Scientist: The target is a thermonuclease family protein from a Solirubrobacterales bacterium, possibly just one domain of it: MAKVDRVVDGDTAKVFVNGQDEYVRYIGIDTPESVKEGAPVECYGKEASRYNEQLLARNPQVRLVFDREKRDQYGRLLAYVYSGPILLQSELLRGGYATTLEIPPNTSKADQFAELESEAREAGRGLWSAC

The starting design is an antibody Fv: VH: EVQLQESGPSLVKPSQTLSLTCSVTGVSITDFPANWIRKFPGNKFEYMGYIEPDGSANYNPSLKSRISFTRDTSKNQFYLKLNSVTTEDTATYYCAIGMFSIWGAGTTVTVSS VL: DVVMTQSPVSLPVSLGDQASISCRSSQSLVRSTGTNLLHWFLQKPGQSPKLLIYKASNRASGVPDRFSGSGSGTDFTFKISRVEAEDLGVYFCFQVLYNPLTFGGGTKLEIK

Predicted structure:
Amino acid sequence: MAKVDRVVDGDTAKVFVNGQDEYVRYIGIDTPESVKEGAPVECYGKEASRYNEQLLARNPQVRLVFDREKRDQYGRLLAYVYSGPILLQSELLRGGYATTLEIPPNTSKADQFAELESEAREAGRGLWSAC
Amino acid sequence: EVQLQESGPSLVKPSQTLSLTCSVTGVSITDFPANWIRKFPGNKFEYMGYIEPDGSANYNPSLKSRISFTRDTSKNQFYLKLNSVTTEDTATYYCAIGMFSIWGAGTTVTVSS
Amino acid sequence: DVVMTQSPVSLPVSLGDQASISCRSSQSLVRSTGTNLLHWFLQKPGQSPKLLIYKASNRASGVPDRFSGSGSGTDFTFKISRVEAEDLGVYFCFQVLYNPLTFGGGTKLEIK
Repeated sequence: MAKVDRVVDGDTAKVFVNGQDEYVRYIGIDTPESVKEGAPVECYGKEASRYNEQLLARNPQVRLVFDREKRDQYGRLLAYVYSGPILLQSELLRGGYATTLEIPPNTSKADQFAELESEAREAGRGLWSAC
Repeated sequence: EVQLQESGPSLVKPSQTLSLTCSVTGVSITDFPANWIRKFPGNKFEYMGYIEPDGSANYNPSLKSRISFTRDTSKNQFYLKLNSVTTEDTATYYCAIGMFSIWGAGTTVTVSS
Repeated sequence: DVVMTQSPVSLPVSLGDQASISCRSSQSLVRSTGTNLLHWFLQKPGQSPKLLIYKASNRASGVPDRFSGSGSGTDFTFKISRVEAEDLGVYFCFQVLYNPLTFGGGTKLEIK
């Protein structure tokens, strides 16, 4: 179990886990950038970040489920993030706040995420209408 | 079949507020953001912004002080208000959805005294 | 704002010719995922804009395969392999990566 300290953007959060502060990068998705220094805000980036906050607001205690590689080259934890029964990646994709980003070997949910992305795209949700 | 249709006055005097309606048929507006775009004489497009299903909006900063978007889900309509218009606001106004794959027919607005 | 520059402004062609239109952006339009967030539209006289190419290279539904798009980053190209009379109008590129979204100035395709 980890406690969310704050949302960084739509696909990243700062958490406290095992007595340490960690950054968690959500496996399998990419959200538009909202806080990158020196860059303009991307279309739907603030919306994705706000939706990530909303998903966590009622339960900031999350379960981190790892795939084959636990950390990226920047030292962030790579995880599927559950807030109770809710998988955050699934809700971000379903709402049109994210696109899929599959980086081997962490591809255990790739087919599931592709289906959710297609559903959001076909329905014109979120970024699939605004951008 | 999803269709969008813009409506409103064709002539507005300077300093007045322009009000436009985008009417949507074939799909409920509760599930997707909608965009407003205008085209000036001379083939110059300007993106104006979008409104979210929850009613919040993202505006082009160049218009932020003068523009507002609203919606009415019971009428299945989006609305644009542009305050303090000048002749520079003369344009054809469009609404669009679906990653700009579906556009309304457009409504031409002239600002003139 | 991202500046979009199209060339040429006017492109006279004969029916059956190949047409090529350039679009350049003042900032890269590629996301970290490799996707280029640039669209191409046609507006025929008296009609609404029609999406032809999305995300630099993908044809929209119902768009004939004589239309294609290519390029990445800041330089993009739109091509018609064999121009037909129904292709007349003004072609626009449109970047959708950075707010505010911005359009190119247009290229008028016309028959000689």

Where does it sit?

Colleague: Mainly on two stretches of the target, the loop and adjoining helix from Pro40 to Glu47, and the C-terminal end from Gly126 to Cys131. It also reaches Asp30 and Thr31. Antibody residues carry HC or LC for heavy or light chain, numbered sequentially along each, and unprefixed residues belong to the target. Every structure and outcome here is computed, and none has been confirmed by experiment.

Scientist: What does HC p.Phe32Ile do, in CDR-H1?

Colleague: The phenylalanine only grazes Gly124 and Ser129. This variant ranks better and becomes the running best. Isoleucine also brushes Ala123, while HC Tyr50 gains a hydrogen bond to the Tyr44 backbone and HC Pro33 loses contact with Ala130. With so little direct contact, the smaller side chain may help by letting its neighbours settle differently.

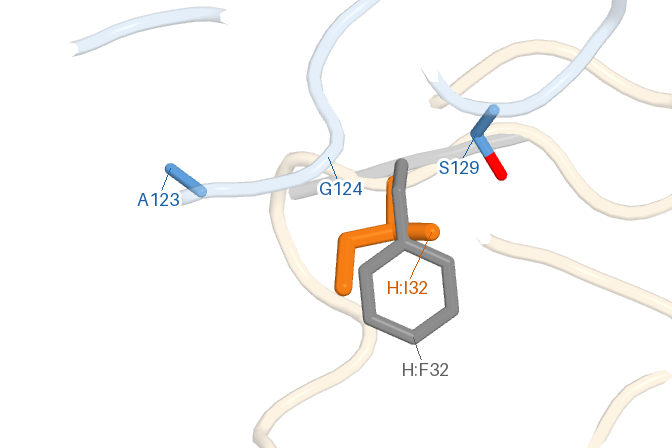
HC p.Phe32Ile beside Ala123, Gly124 and Ser129, with the old side chain gray, the new one orange and target residues blue. Dashes in these pictures mark polar contacts in a single prediction; the discussion ignores those that don't recur across predictions.

Scientist: And LC p.Arg31Tyr, in CDR-L1?

Colleague: The arginine forms salt bridges with Asp30 and Glu42 and a hydrogen bond to the Thr31 backbone. The variant underperforms badly in silico. No reliable binding arrangement emerges, probably because neutral tyrosine cannot pair with those acids.

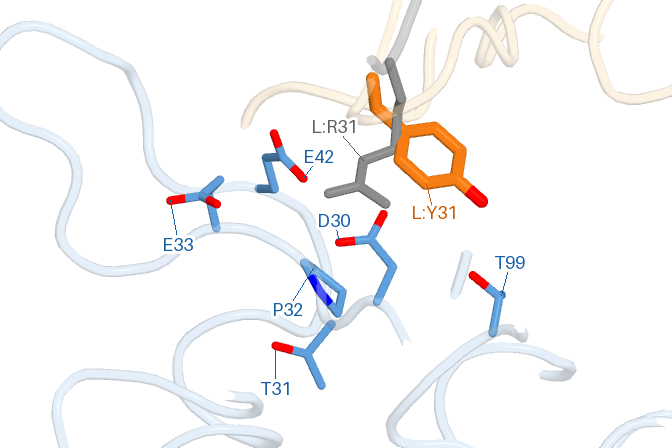
LC p.Arg31Tyr, overlaid on the earlier design's pose, near Asp30, Thr31 and Glu42.

Scientist: What about HC p.Pro33Asn?

Colleague: This CDR-H1 proline rests against Tyr44, Arg125, Gly126 and Ser129, and its backbone hydrogen-bonds to Ser129. With asparagine the design ranks far worse, and its placement becomes uncertain. The ring likely supplies both a snug nonpolar surface and a rigid backbone.

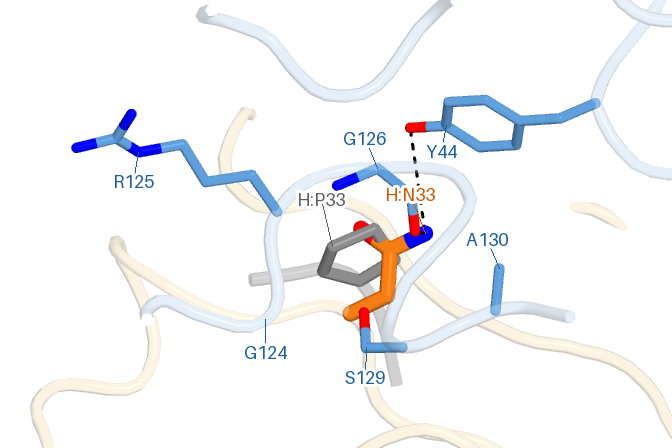
HC p.Pro33Asn among Tyr44, Arg125, Gly126 and Ser129.

Scientist: How does HC p.Tyr50Arg fare, in CDR-H2?

Colleague: The tyrosine lies against Tyr44, Glu47 and Ala130, hydrogen-bonding to Glu47 and the Tyr44 backbone. The replacement ranks much worse, leaving no trustworthy model of the complex. Arginine could in principle pair with Glu47, but the spot seems to need a flat ring with a hydroxyl.

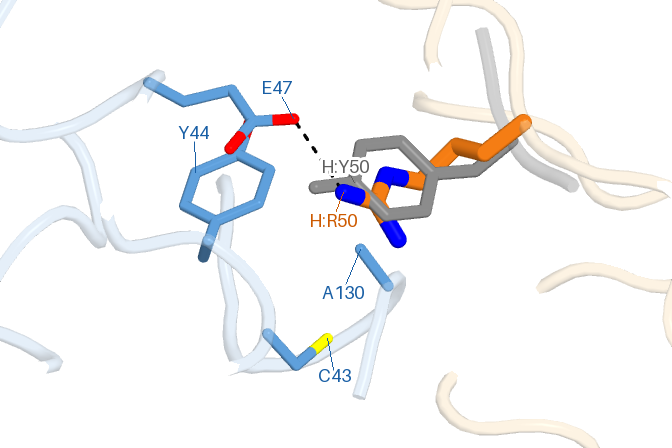
HC p.Tyr50Arg near Tyr44, Glu47 and Ala130.

Scientist: What happens with LC p.Arg31Ser?

Colleague: Again this is the arginine linking Asp30, Thr31 and Glu42. Serine underperforms heavily in silico, with no dependable docking. It can hydrogen-bond, but presumably lacks the necessary charge and reach.

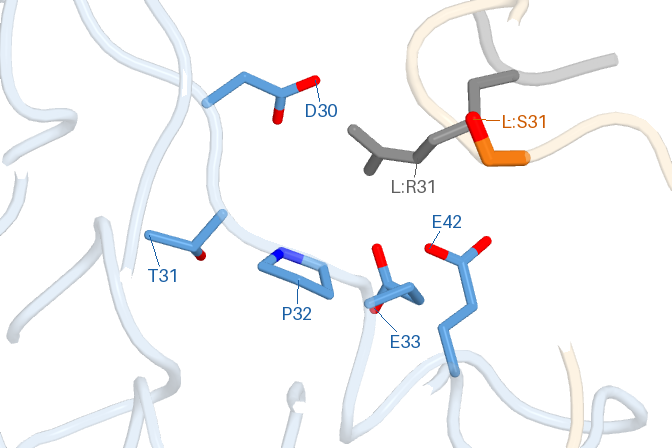
LC p.Arg31Ser near Asp30, Thr31 and Glu42.

Scientist: And LC p.Leu101Val, in CDR-L3?

Colleague: The leucine leans on Cys43. Valine ranks far worse, and the antibody has no clear position on the target. One carbon shorter and branched closer to the backbone, valine may leave a gap at Cys43.

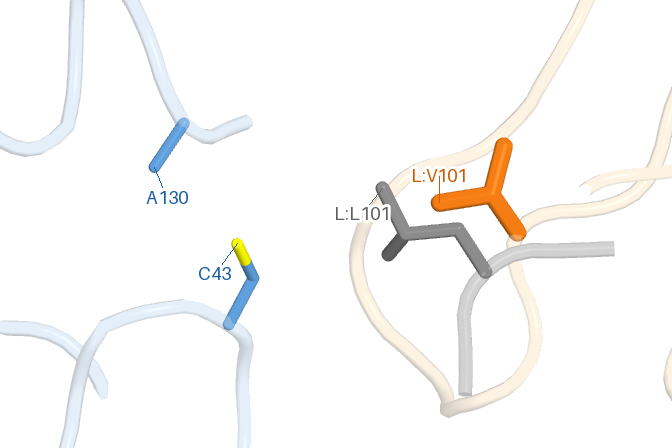
LC p.Leu101Val beside Cys43 and Ala130.

Scientist: What of LC p.Arg31Leu?

Colleague: The arginine's partners are still Asp30, Glu42 and the Thr31 backbone. This variant ranks much worse, without a credible bound arrangement. Aromatic, small polar and aliphatic replacements all fare alike here, which points to the long, positively charged side chain as the thing that matters.

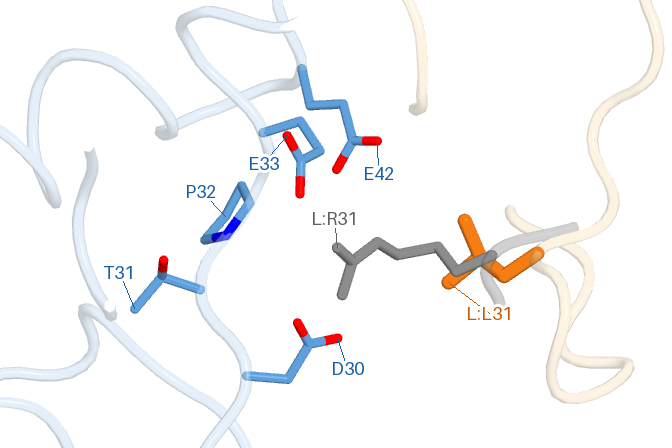
LC p.Arg31Leu, overlaid on the earlier design's pose, near Asp30, Thr31 and Glu42.

Scientist: What does HC p.Asp31Tyr do?

Colleague: This CDR-H1 aspartate sits against Arg125. The variant underperforms the running best in silico. Tyrosine merely skims Gly124, Arg125 and Gly126, so it probably gives up a close contact and a complementary charge for little return.

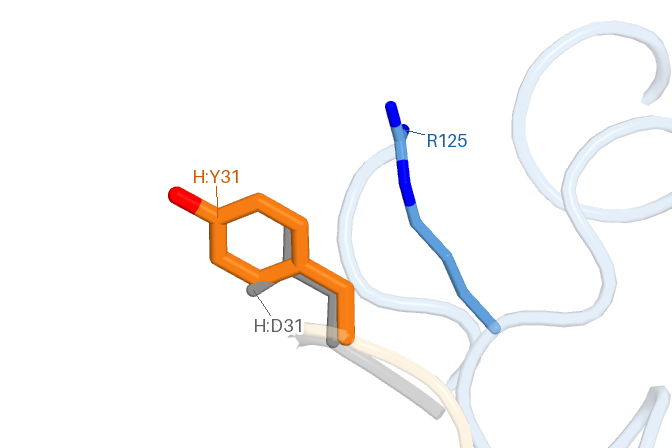
HC p.Asp31Tyr beside Arg125.

Scientist: How about LC p.Asn99Tyr, in CDR-L3?

Colleague: The asparagine makes a backbone-to-backbone hydrogen bond with Val41. Tyrosine ranks far worse. It keeps that bond and adds contact with Glu42 and Cys43, and HC Pro33 regains Ala130. But HC Pro33 loses Tyr44, HC Tyr50 loses its bond to the Tyr44 backbone, and LC His39 loses its bond to the Cys131 backbone. The bulky ring may nudge the interface out of alignment.

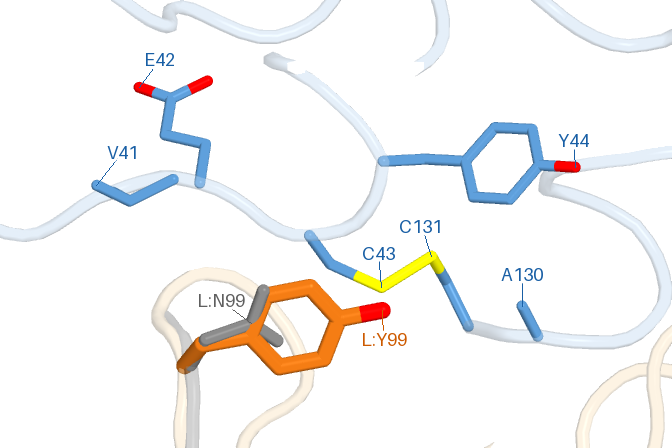
LC p.Asn99Tyr with Val41, Glu42, Cys43, Tyr44 and Cys131.

Scientist: And LC p.Asn99Leu?

Colleague: The starting point is the same asparagine, bonded to the Val41 backbone. Leucine outperforms it in silico and joins HC Ile32 in the running best. Like tyrosine, it retains the bond and meets Glu42 and Cys43, but nothing is lost elsewhere. A medium-sized nonpolar group apparently fills the space without crowding it.

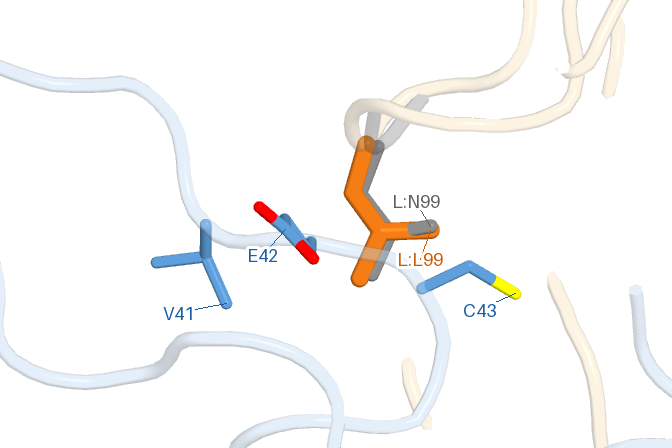
LC p.Asn99Leu beside Val41, Glu42 and Cys43.

Scientist: What comes of LC p.Ser32Arg?

Colleague: This CDR-L1 serine has no consistent contact with the target. The variant ranks about level and is not kept. Arginine lies against Asp30 and forms salt bridges with Asp11, Asp30 and Glu33, but also approaches the positive Arg25. That repulsion, or the cost of shedding water, may cancel the gain.

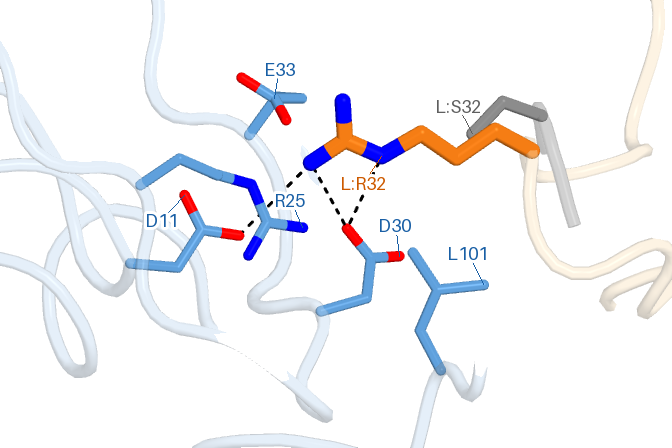
LC p.Ser32Arg among Asp11, Arg25, Asp30 and Glu33.

Scientist: And LC p.Leu97Phe, in CDR-L3?

Colleague: The leucine touches Glu42, and its backbone hydrogen-bonds to that of Cys43. The ranking is essentially unchanged, so leucine stays. Phenylalanine makes the same contacts, suggesting that either nonpolar side chain serves.

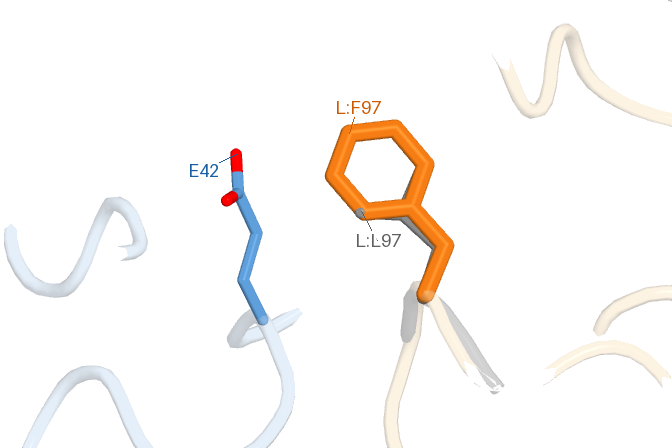
LC p.Leu97Phe beside Glu42.

Scientist: What about its neighbour, with LC p.Val96Gln?

Colleague: The valine nestles against Cys131. Glutamine underperforms by a wide margin in silico, and no convincing complex is predicted. A longer, polar side chain is probably a poor match for this close nonpolar contact.

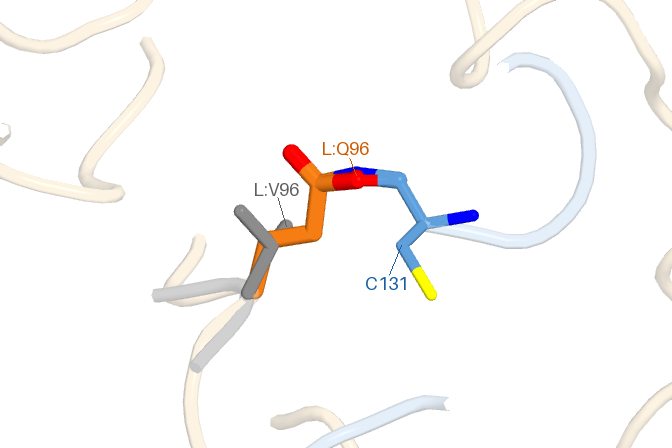
LC p.Val96Gln beside Cys131.

Scientist: How does HC p.Met99Asp fare, in CDR-H3?

Colleague: The methionine presses against Trp128 and Cys131, with backbone hydrogen bonds to the backbones of Trp128 and Ser129. Aspartate ranks far worse, and the binding geometry is left unresolved. It likely removes nonpolar contact while putting a charge where water has poor access.

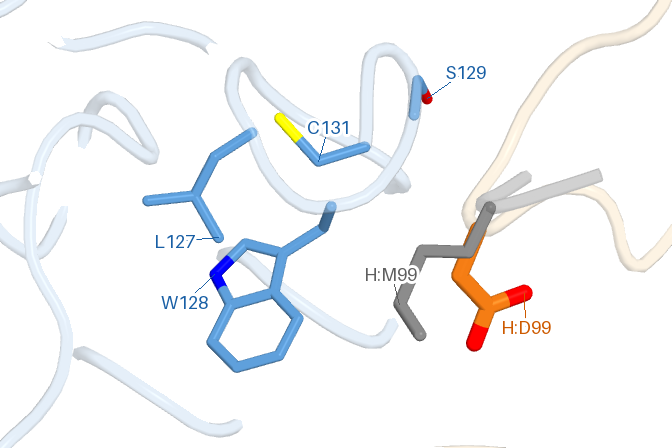
HC p.Met99Asp near Trp128, Ser129 and Cys131.

Scientist: And HC p.Glu52Val, in CDR-H2?

Colleague: The glutamate contacts Tyr44 and Glu47 and forms a salt bridge with the target's Arg50, but its charge sits close to the like charge of Glu47. Valine ranks better and is carried into the running best. It still touches Tyr44 and Glu47, and relief from the repulsion seems to outweigh the lost salt bridge.

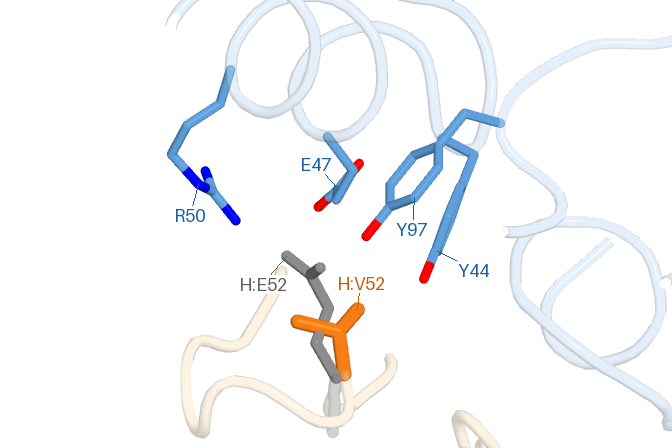
HC p.Glu52Val near Tyr44, Glu47 and the target's Arg50.

Scientist: What does HC p.Ile32Val do?

Colleague: The isoleucine lightly brushes Ala123, Gly124 and Ser129. The two versions rank about equally, and isoleucine remains. Valine skims the same residues, consistent with this position preferring a compact branched side chain to phenylalanine.

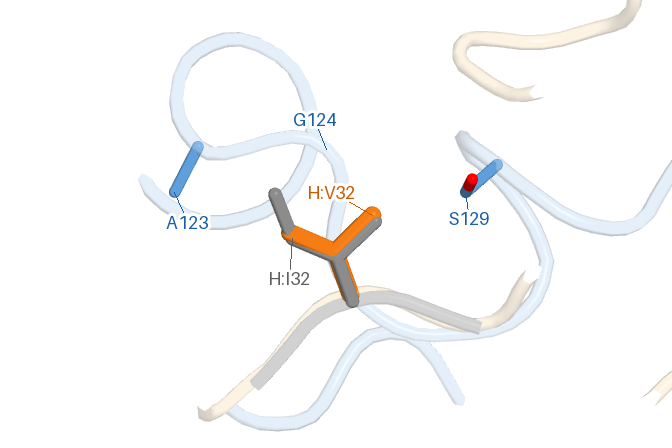
HC p.Ile32Val beside Ala123, Gly124 and Ser129.

Scientist: And HC p.Asn58Tyr?

Colleague: This CDR-H2 asparagine has only a glancing contact with Glu47. The replacement makes no appreciable difference in silico and is left out. Tyrosine finds no lasting partner on the target, so the position is probably peripheral.

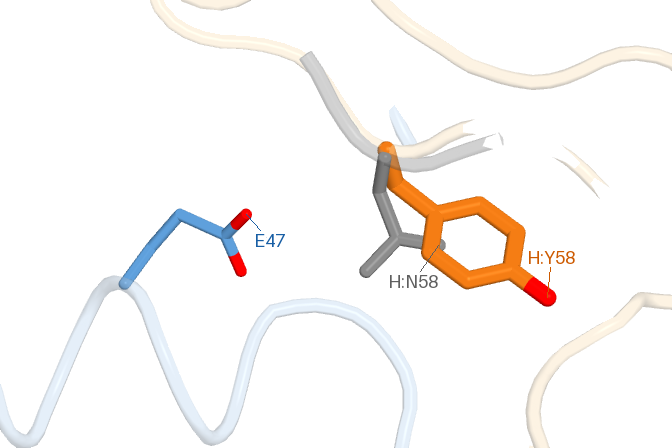
HC p.Asn58Tyr near Glu47.

Scientist: Which design is best overall?

Colleague: The one carrying HC p.Phe32Ile, HC p.Glu52Val and LC p.Asn99Leu. It ranks far better than the start, and its interface is predicted with confidence. Its sequence is: VH: EVQLQESGPSLVKPSQTLSLTCSVTGVSITDIPANWIRKFPGNKFEYMGYIVPDGSANYNPSLKSRISFTRDTSKNQFYLKLNSVTTEDTATYYCAIGMFSIWGAGTTVTVSS VL: DVVMTQSPVSLPVSLGDQASISCRSSQSLVRSTGTNLLHWFLQKPGQSPKLLIYKASNRASGVPDRFSGSGSGTDFTFKISRVEAEDLGVYFCFQVLYLPLTFGGGTKLEIK

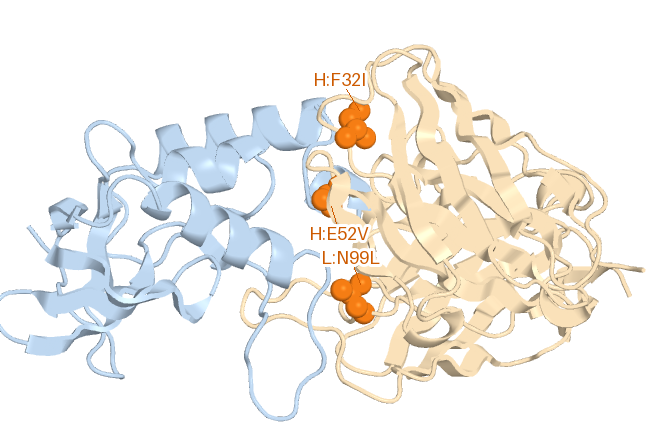
The whole final complex, with the target pale blue, the antibody pale orange and side chains that differ from the start as orange spheres.

Scientist: So what does this target want from a binder?

Colleague: The predictions favor a long, positive side chain at LC Arg31, facing Asp30 and Glu42, and an aromatic ring with a hydroxyl at HC Tyr50, facing Tyr44 and Glu47. They favor closely fitted nonpolar residues elsewhere: HC Pro33 between Tyr44 and Ser129, HC Met99 at Trp128 and Cys131, LC Val96 at Cys131, and LC Leu99 and LC Leu101 at Cys43. Hydrogen bonds to the target's backbone at Val41, Cys43, Trp128, Ser129 and Cys131 run through the modelled interface.

Compact branched side chains suit HC positions 32 and 52, and aspartate is preferred to tyrosine at HC position 31, beside Arg125. LC positions 32 and 97 and HC position 58 tolerate the replacements tried, without benefit. The predictions argue against an acid crowding Glu47, an uncharged residue at LC position 31, polar groups in the nonpolar contacts, a shorter side chain at LC position 101 and a bulky ring at LC position 99.